# Fitting a nanobody to ribosomal protein eL18

The surface this nanobody covers on large ribosomal subunit protein eL18 is built mostly from helices and neighbouring loops. It mixes aliphatic and aromatic side chains with polar and charged ones.

The target sequence is: MAKKIRKTNPVLVQLVRYLKIKSHENNAPIWKDIAERLERPLKNWANVNISRIERYANENEVVIVPGKVLSCGDLSKKITIAAWSFSKKAREKIEKAGGRCISIEQLVEENPEGKNVRIIG

The starting nanobody is: QLQLVESGGGLVQAGGSLRLSCTASGSPGDMGWFRQGPGKEREFVAVIFDSGGSTYYVDSVKGRFTISRDNAKNTLYLQMNSLKSEDTAVYYCAATDAYNPTDYYWGKGTRVTVSS

Predicted complex (target, then binder):
Amino acid sequence: MAKKIRKTNPVLVQLVRYLKIKSHENNAPIWKDIAERLERPLKNWANVNISRIERYANENEVVIVPGKVLSCGDLSKKITIAAWSFSKKAREKIEKAGGRCISIEQLVEENPEGKNVRIIG
Amino acid sequence: QLQLVESGGGLVQAGGSLRLSCTASGSPGDMGWFRQGPGKEREFVAVIFDSGGSTYYVDSVKGRFTISRDNAKNTLYLQMNSLKSEDTAVYYCAATDAYNPTDYYWGKGTRVTVSS
């Protein structure tokens, strides 16, 4: 019998299940990859500063962070970023550059097949 | 911090309908319904995600239950149709905090009894 997932956040548990189902339904392995990263203990989640996004992402790209986006650094590129959460200042900087801050489930809804999505973190 | 208050539970005959409400006293993010039947563990029923309004249901309620939310009233709903005795449970609202979604909260629950 497979080992049970022992996350206490009941909504996070359902997001993980939703991602795995969408991965299967759309033949999109990226959603399963993100789900498995979110199953890890919170201390092992991505914590990604804007400077890292500026360094690795291209103008007009779509980026997914399986964790939190933090505000250190500057962003000059217009990027759509999906994450579990954003610090307030990080959101402001992304939007000032013309980008978007969205949830992981919103990205799945907009792009179910997960094409051209860069994982950072 | 975030408080959730469920209402709308009661006694209903099999085949009947009931609508549950959950009012949040704060800024909820993702919201969902869970239930605990007699002698059972609390189980997932339905979730509605904050952005986009995507929904997800446990298979046993698909086509019978509808989750929705009214953001102007900070209220989550569960419309339950074609009720069965197996739907008898205490129904709980759950939500994440909109600003720190790692934080989550439960309501006190509302009892639904489906009689034959």

Residues are numbered sequentially along each chain, with no antibody numbering scheme. Every structure and effect on binding here comes from a prediction model, so treat them as plausible estimates rather than measurements. Each design makes one substitution in the running best, which at first is the starting nanobody.

## 1. What does p.Phe49Tyr do?

The binder's Phe49 rests against target Leu15, Tyr18 and Glu105. Adding a hydroxyl to its ring gives a poorer predicted binder. No reliable pose emerges, so it is only a guess that this partly greasy site dislikes the polar tip.

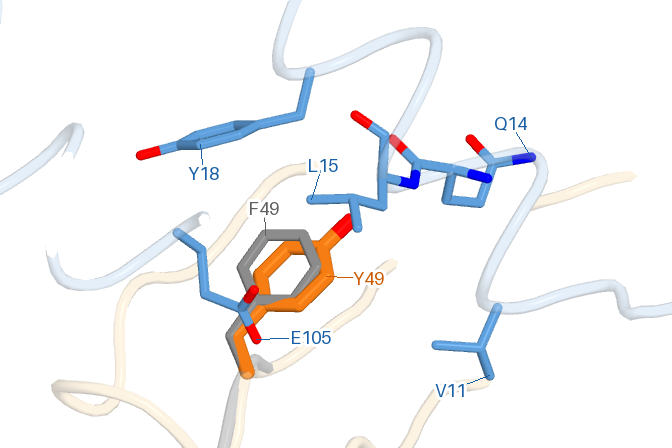
The p.Phe49Tyr variant laid onto the earlier pose, with the old side chain gray, the new one orange and target residues, including Leu15, Tyr18 and Glu105, blue. Each close-up shows one of several predicted models, with close polar atoms joined by dashes; a bond that most other predictions lack is treated as absent in the text.

## 2. How does p.Pro101Leu fare?

The binder's Pro101 lies against target Trp84 and Ser85, while its backbone hydrogen-bonds to Asn9. The leucine version is a poorer predicted binder and cannot be placed with confidence. Proline restricts the backbone, so losing it may loosen the loop.

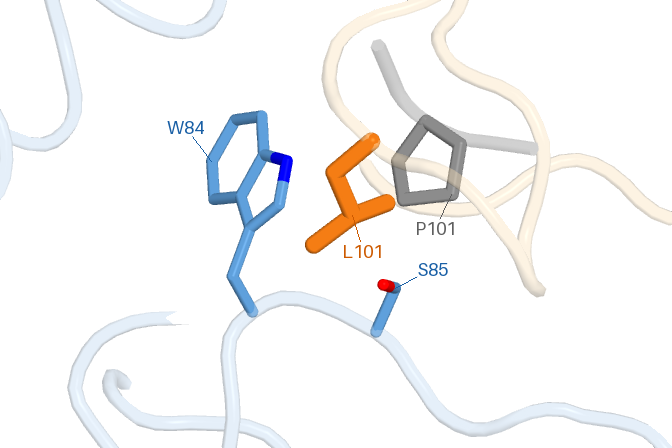
The p.Pro101Leu substitution beside target Trp84 and Ser85.

## 3. What about p.Pro101Asp?

Here a charged side chain replaces the same proline next to target Trp84 and Ser85. This design is also a poorer predicted binder. Its pose is uncertain, but aspartate plausibly supplies neither the ring's stiffness nor its nonpolar surface.

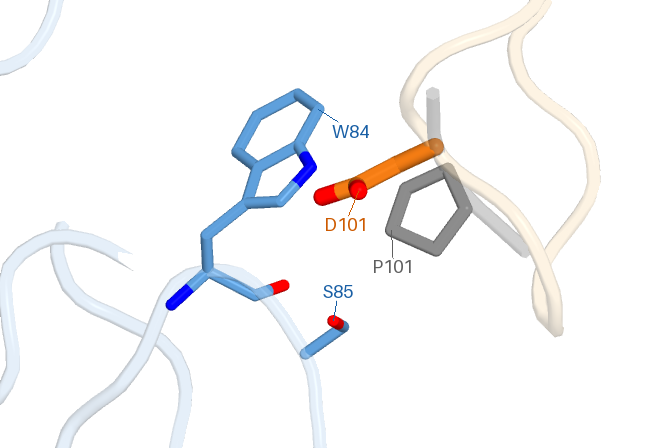
The p.Pro101Asp variant laid onto the earlier pose, near target Trp84 and Ser85.

## 4. What follows from p.Tyr104Ser?

The binder's Tyr104 covers target Thr8, Asn9 and Pro10 and hydrogen-bonds to Thr8. Serine makes it a poorer predicted binder, with no dependable pose. Although a hydroxyl remains, the side chain is probably too short to span this stretch.

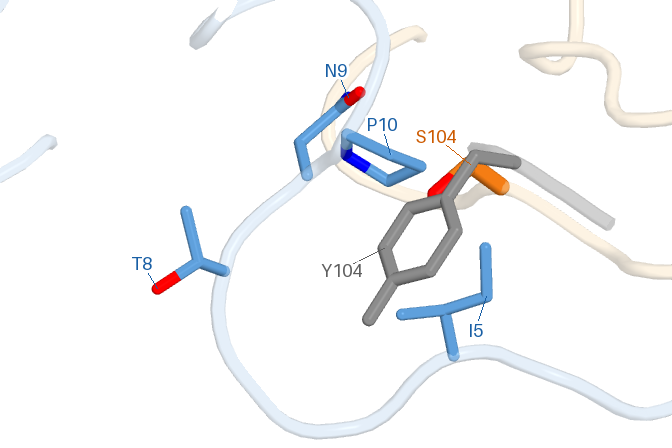
The p.Tyr104Ser substitution with target Thr8, Asn9 and Pro10.

## 5. Does p.Asp30Ser make a difference?

The binder's Asp30 touches target Val11 and sits close to Glu105, another negative charge. With serine, the design is a far better predicted binder and becomes the running best. Ser30 keeps the Val11 contact, so the gain likely comes from removing repulsion while staying small.

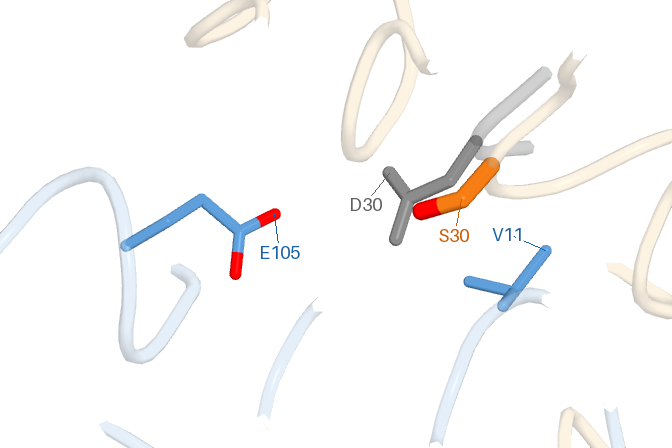
The p.Asp30Ser substitution near target Val11 and Glu105.

## 6. Where does p.Pro101Ala lead?

With Ser30 in place, the binder's Pro101 still meets target Asn9, Trp84 and Ser85. Alanine yields a much poorer predicted binder. It retains the backbone hydrogen bond to Asn9 and the Trp84 contact but lets go of Ser85. Small, large and charged replacements all fall short, suggesting that proline's particular shape matters.

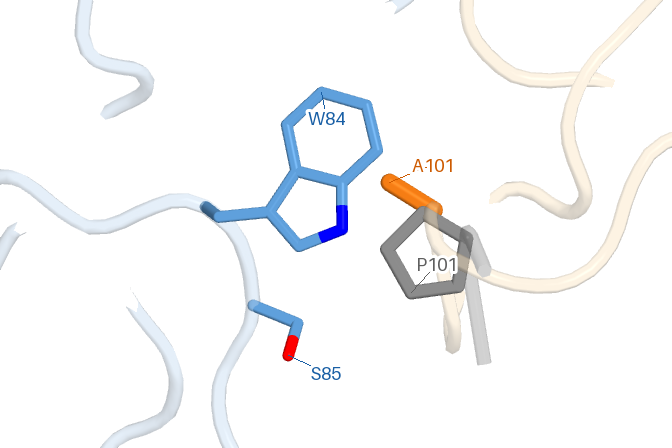
The p.Pro101Ala substitution next to target Trp84 and Ser85.

## 7. What changes with p.Thr102Asp?

In the running best, the binder's Thr102 leans on target Leu42. The aspartate design is a better predicted binder and is carried forward. Asp102 trades that contact for a salt bridge with target Lys68 and a hydrogen bond to Trp84. A polar group able to reach these partners seems useful, though this design cannot separate charge from hydrogen bonding.

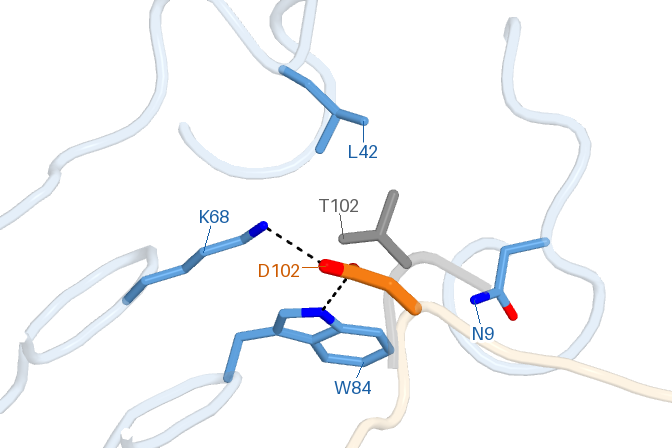
The p.Thr102Asp substitution among target Asn9, Leu42, Lys68 and Trp84.

## 8. Does p.Tyr104Phe matter?

This removes the hydroxyl through which the binder's Tyr104 bonds to target Thr8. The result is a poorer predicted binder. The ring still covers target Thr8, Asn9 and Pro10, which points to the missing hydrogen bond as a cause. Farther away, binder Ser54 and Tyr56 also lose packing against target Glu109 and Gln14, respectively.

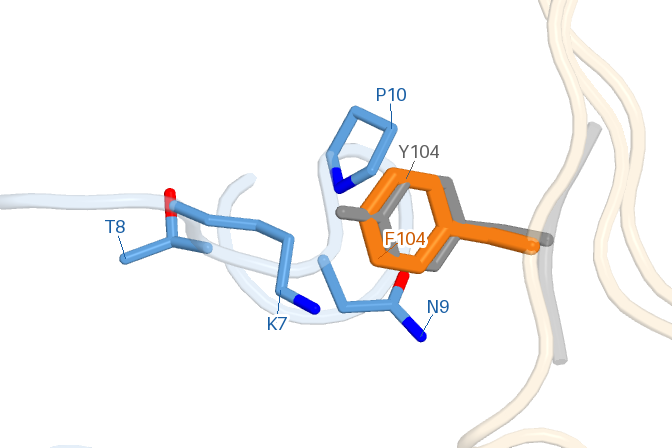
The p.Tyr104Phe substitution along target Lys7, Thr8, Asn9 and Pro10.

## 9. How does p.Asp102Leu compare?

The binder's Asp102 pairs with target Lys68 and Trp84, and leucine offers a similar branched shape without the polarity. It makes a far poorer predicted binder. Leu102 nestles against target Leu42, Trp45 and Trp84, while binder Tyr56 parts from target Gln14 and Arg17. Greasy contact apparently cannot replace the polar bonds here.

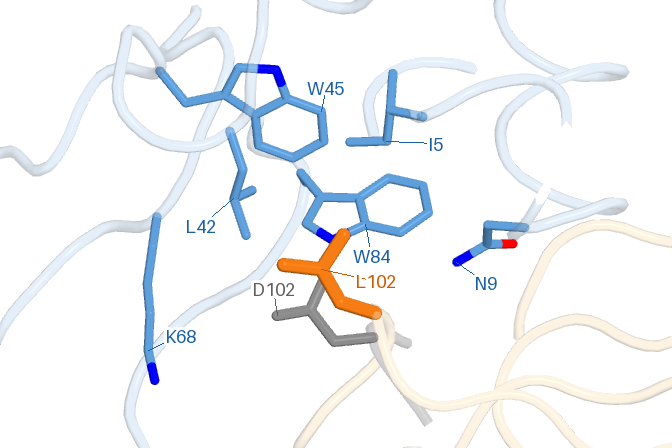
The p.Asp102Leu substitution with target Leu42, Trp45, Lys68 and Trp84.

## 10. What happens with p.Ser30Tyr?

The binder's small Ser30 touches only target Val11. Tyrosine produces a much poorer predicted binder, even though it adds contacts with target Leu15 and Trp84 and a hydrogen bond to Glu105. The nanobody shifts, gaining contacts through its Thr96, Tyr99 and Pro101 but losing some through Ser54 and Tyr56. The bulky ring probably pushes it out of a more favorable seat.

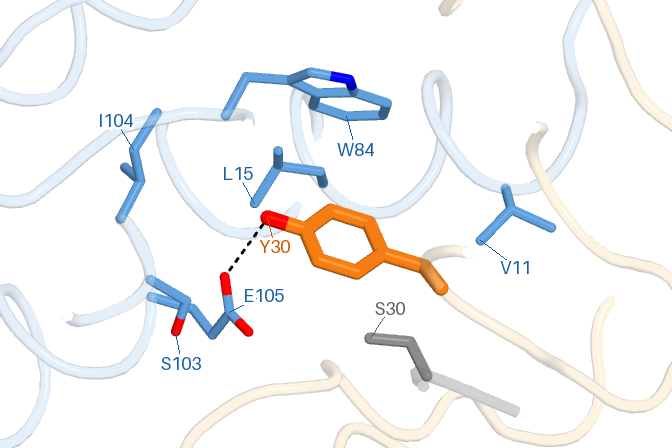
The p.Ser30Tyr substitution amid target Val11, Leu15, Trp84 and Glu105.

## 11. What is the effect of p.Val47Thr?

The binder's Val47 only grazes target Gln14, and threonine is nearly the same size. The design is a far poorer predicted binder. In a shifted pose, Thr47 brushes target Val11 and binder Asp102 gains target Leu42, while binder Ser30, Phe49 and Ser54 lose interactions. The faint contacts at position 47 itself do not explain so large a drop.

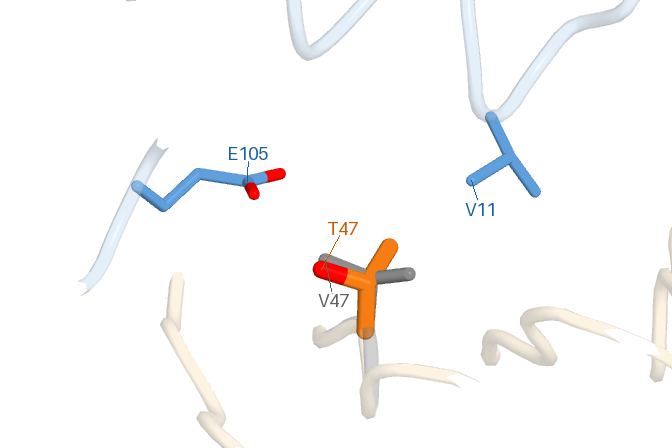
The p.Val47Thr substitution near target Val11 and Glu105, with the old binder laid onto the new pose.

## 12. How does p.Ser54Ile turn out?

The binder's Ser54 hydrogen-bonds to target Glu109 through both backbone and side chain. Isoleucine gives a better predicted binder, the new running best. Those bonds disappear, but Ile54 fits against target Tyr18, Glu105 and Glu109. Covering the aromatic ring and the glutamates' carbon stems may be worth more than hydrogen bonds that water can also supply.

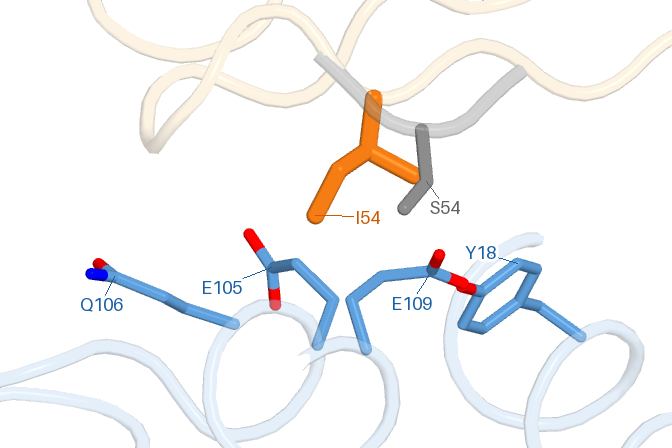
The p.Ser54Ile substitution beside target Tyr18, Glu105, Gln106 and Glu109.

## 13. And p.Ser51Ile?

The binder's Ser51 hydrogen-bonds to target Ser103 and touches Gln106. Here the same exchange makes a much poorer predicted binder. Ile51 contacts target Ile102 and Ser103, bonding to the latter through the backbone, and leaves Gln106. This spot appears to prefer a small side chain with a hydroxyl.

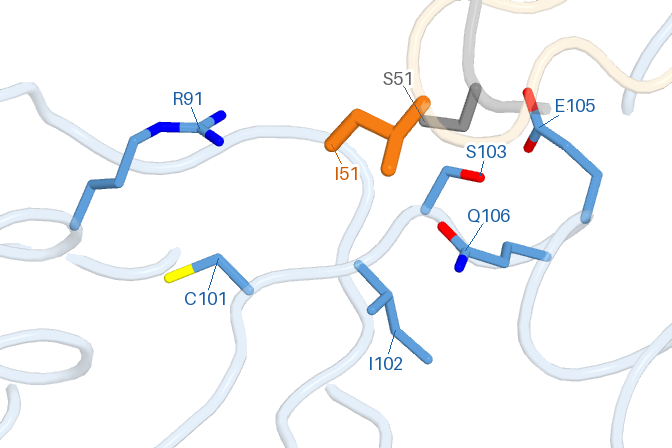
The p.Ser51Ile substitution near target Ile102, Ser103 and Gln106.

## 14. What comes of p.Asp102Asn?

Asparagine is the neutral counterpart of the binder's Asp102, which engages target Lys68 and Trp84. The design is a comparable predicted binder, and the running best keeps aspartate. Asn102 loses the salt bridge but preserves the Trp84 hydrogen bond and rests on target Leu42 and Trp84. Together with the leucine result, this suggests that hydrogen bonding matters more than charge.

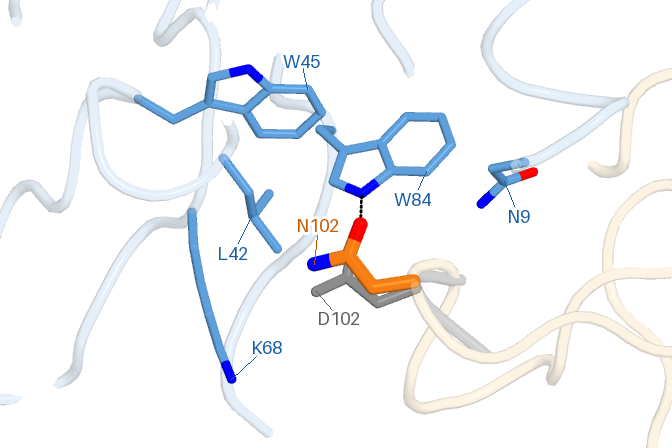
The p.Asp102Asn substitution among target Leu42, Lys68 and Trp84.

## 15. How does p.Tyr104Leu play out?

The binder's Tyr104 still bonds to target Thr8 and stretches over Asn9 and Pro10. Leucine leaves a far poorer predicted binder. It reaches only Pro10, and binder Ser30 and Ser51 lose interactions too. The site seems to reward both a broad ring and a hydroxyl, and leucine has neither.

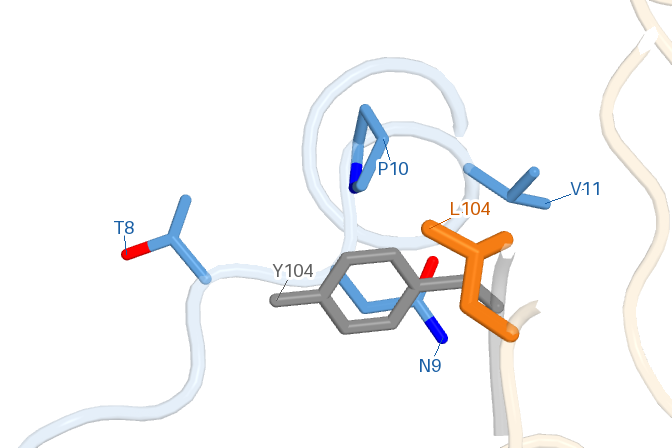
The p.Tyr104Leu substitution along target Thr8, Asn9, Pro10 and Val11.

## 16. What does p.Tyr56Ser change?

The binder's Tyr56 lies across target Gln14, Arg17, Tyr18 and Ile21. The serine version is about as good a predicted binder, so tyrosine stays. Ser56 hydrogen-bonds to target Arg17, which also picks up binder Phe44 and the backbone of Tyr57, while binder Val47 settles against target Gln14. These new contacts may offset the missing ring.

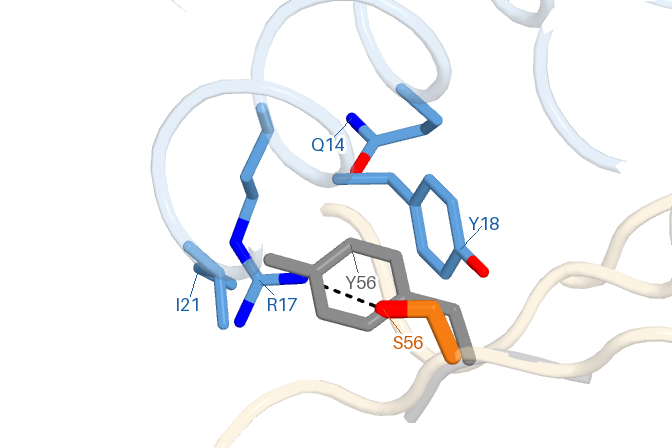
The p.Tyr56Ser substitution facing target Gln14, Arg17, Tyr18 and Ile21.

## 17. Where does p.Phe49Asp land?

The binder's Phe49 now contacts target Val11, Leu15, Tyr18 and Glu105. With aspartate, the design is a much poorer predicted binder. The pose moves, Asp49 hydrogen-bonds to target Ser103, and binder Ser51 loses its hold there. Stripping away hydrophobic packing and bringing an acid near Glu105 are both likely costs.

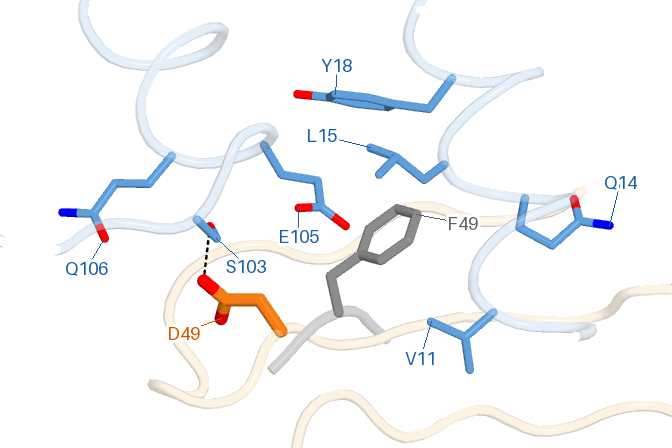
The p.Phe49Asp substitution with target Val11, Leu15, Tyr18, Ser103 and Glu105.

## 18. How does p.Phe49Tyr behave in this background?

Tyrosine again replaces the binder's phenylalanine against target Val11, Leu15, Tyr18 and Glu105, now in a nanobody carrying Ser30, Ile54 and Asp102. This is a far poorer predicted binder. Tyr49 holds on to Glu105 alone, and binder Ile54 loses target Tyr18. The hydroxyl probably keeps the ring from settling into the hydrophobic patch.

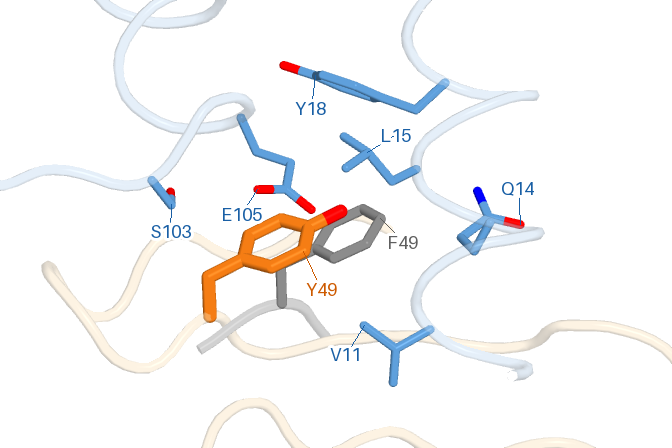
The p.Phe49Tyr substitution near target Val11, Leu15, Tyr18 and Glu105.

## 19. What results from p.Ile54Asn?

The binder's Ile54 sits against target Tyr18, Glu105 and Glu109. Asparagine, similar in size but polar, makes a much poorer predicted binder. It hydrogen-bonds to Tyr18 and the Glu105 backbone and still touches Glu109, but the pose shifts and binder Ser51 and Tyr56 lose contacts. As with serine, polar bonds seem less useful here than nonpolar cover.

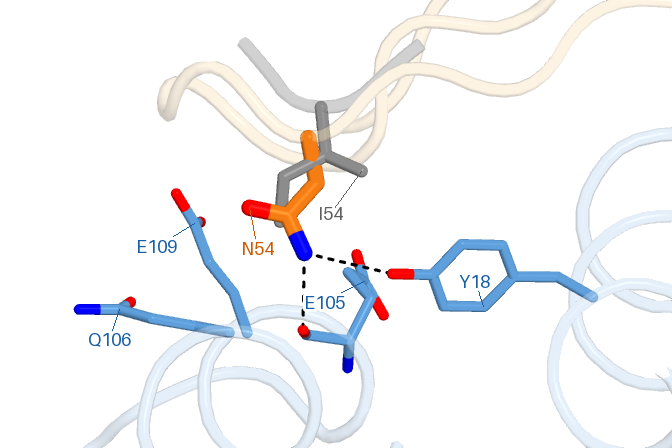
The p.Ile54Asn substitution beside target Tyr18, Glu105, Gln106 and Glu109.

## What this target wants from a binder

The best design overall carries p.Asp30Ser + p.Ser54Ile + p.Thr102Asp. It is a far better predicted binder than the start, with a confidently modelled interface.

Its sequence is: QLQLVESGGGLVQAGGSLRLSCTASGSPGSMGWFRQGPGKEREFVAVIFDSGGITYYVDSVKGRFTISRDNAKNTLYLQMNSLKSEDTAVYYCAATDAYNPDDYYWGKGTRVTVSS

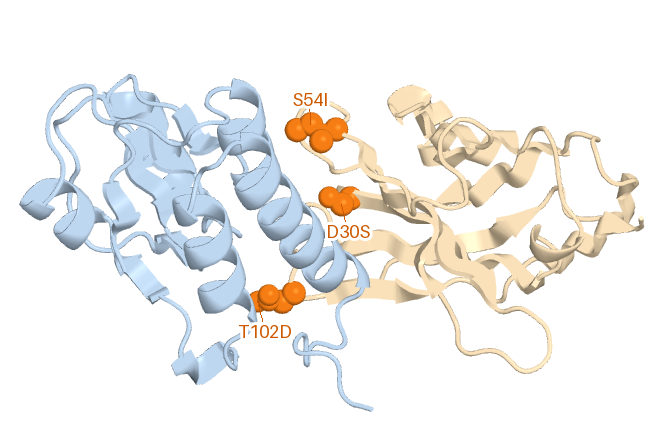
The whole complex, with the target pale blue, the binder pale orange and the side chains of p.Asp30Ser + p.Ser54Ile + p.Thr102Asp as orange spheres.

The predictions favor hydrophobic side chains over the target's helices: binder Phe49 on target Val11, Leu15 and Tyr18, with binder Ile54 also covering Tyr18. Along the target's loops, they favor binder Pro101 against target Trp84 and Ser85, and binder Tyr104, with both ring and hydroxyl, against target Thr8 to Pro10.

Around these, the binder does best with a small, neutral residue at 30, serine at 51 facing target Ser103, and aspartate or asparagine at 102 to hydrogen-bond with target Trp84. Binder position 56 accepts either tyrosine or serine, whereas 47 prefers valine to threonine for reasons that remain unclear.

The predictions argue against negative charge near target Glu105, bulk at binder positions 30 and 51, polar groups at 49 and 54, and a purely greasy side chain at 102. Extra local contacts are no guarantee of a better predicted binder, especially when the nanobody has to move to make them.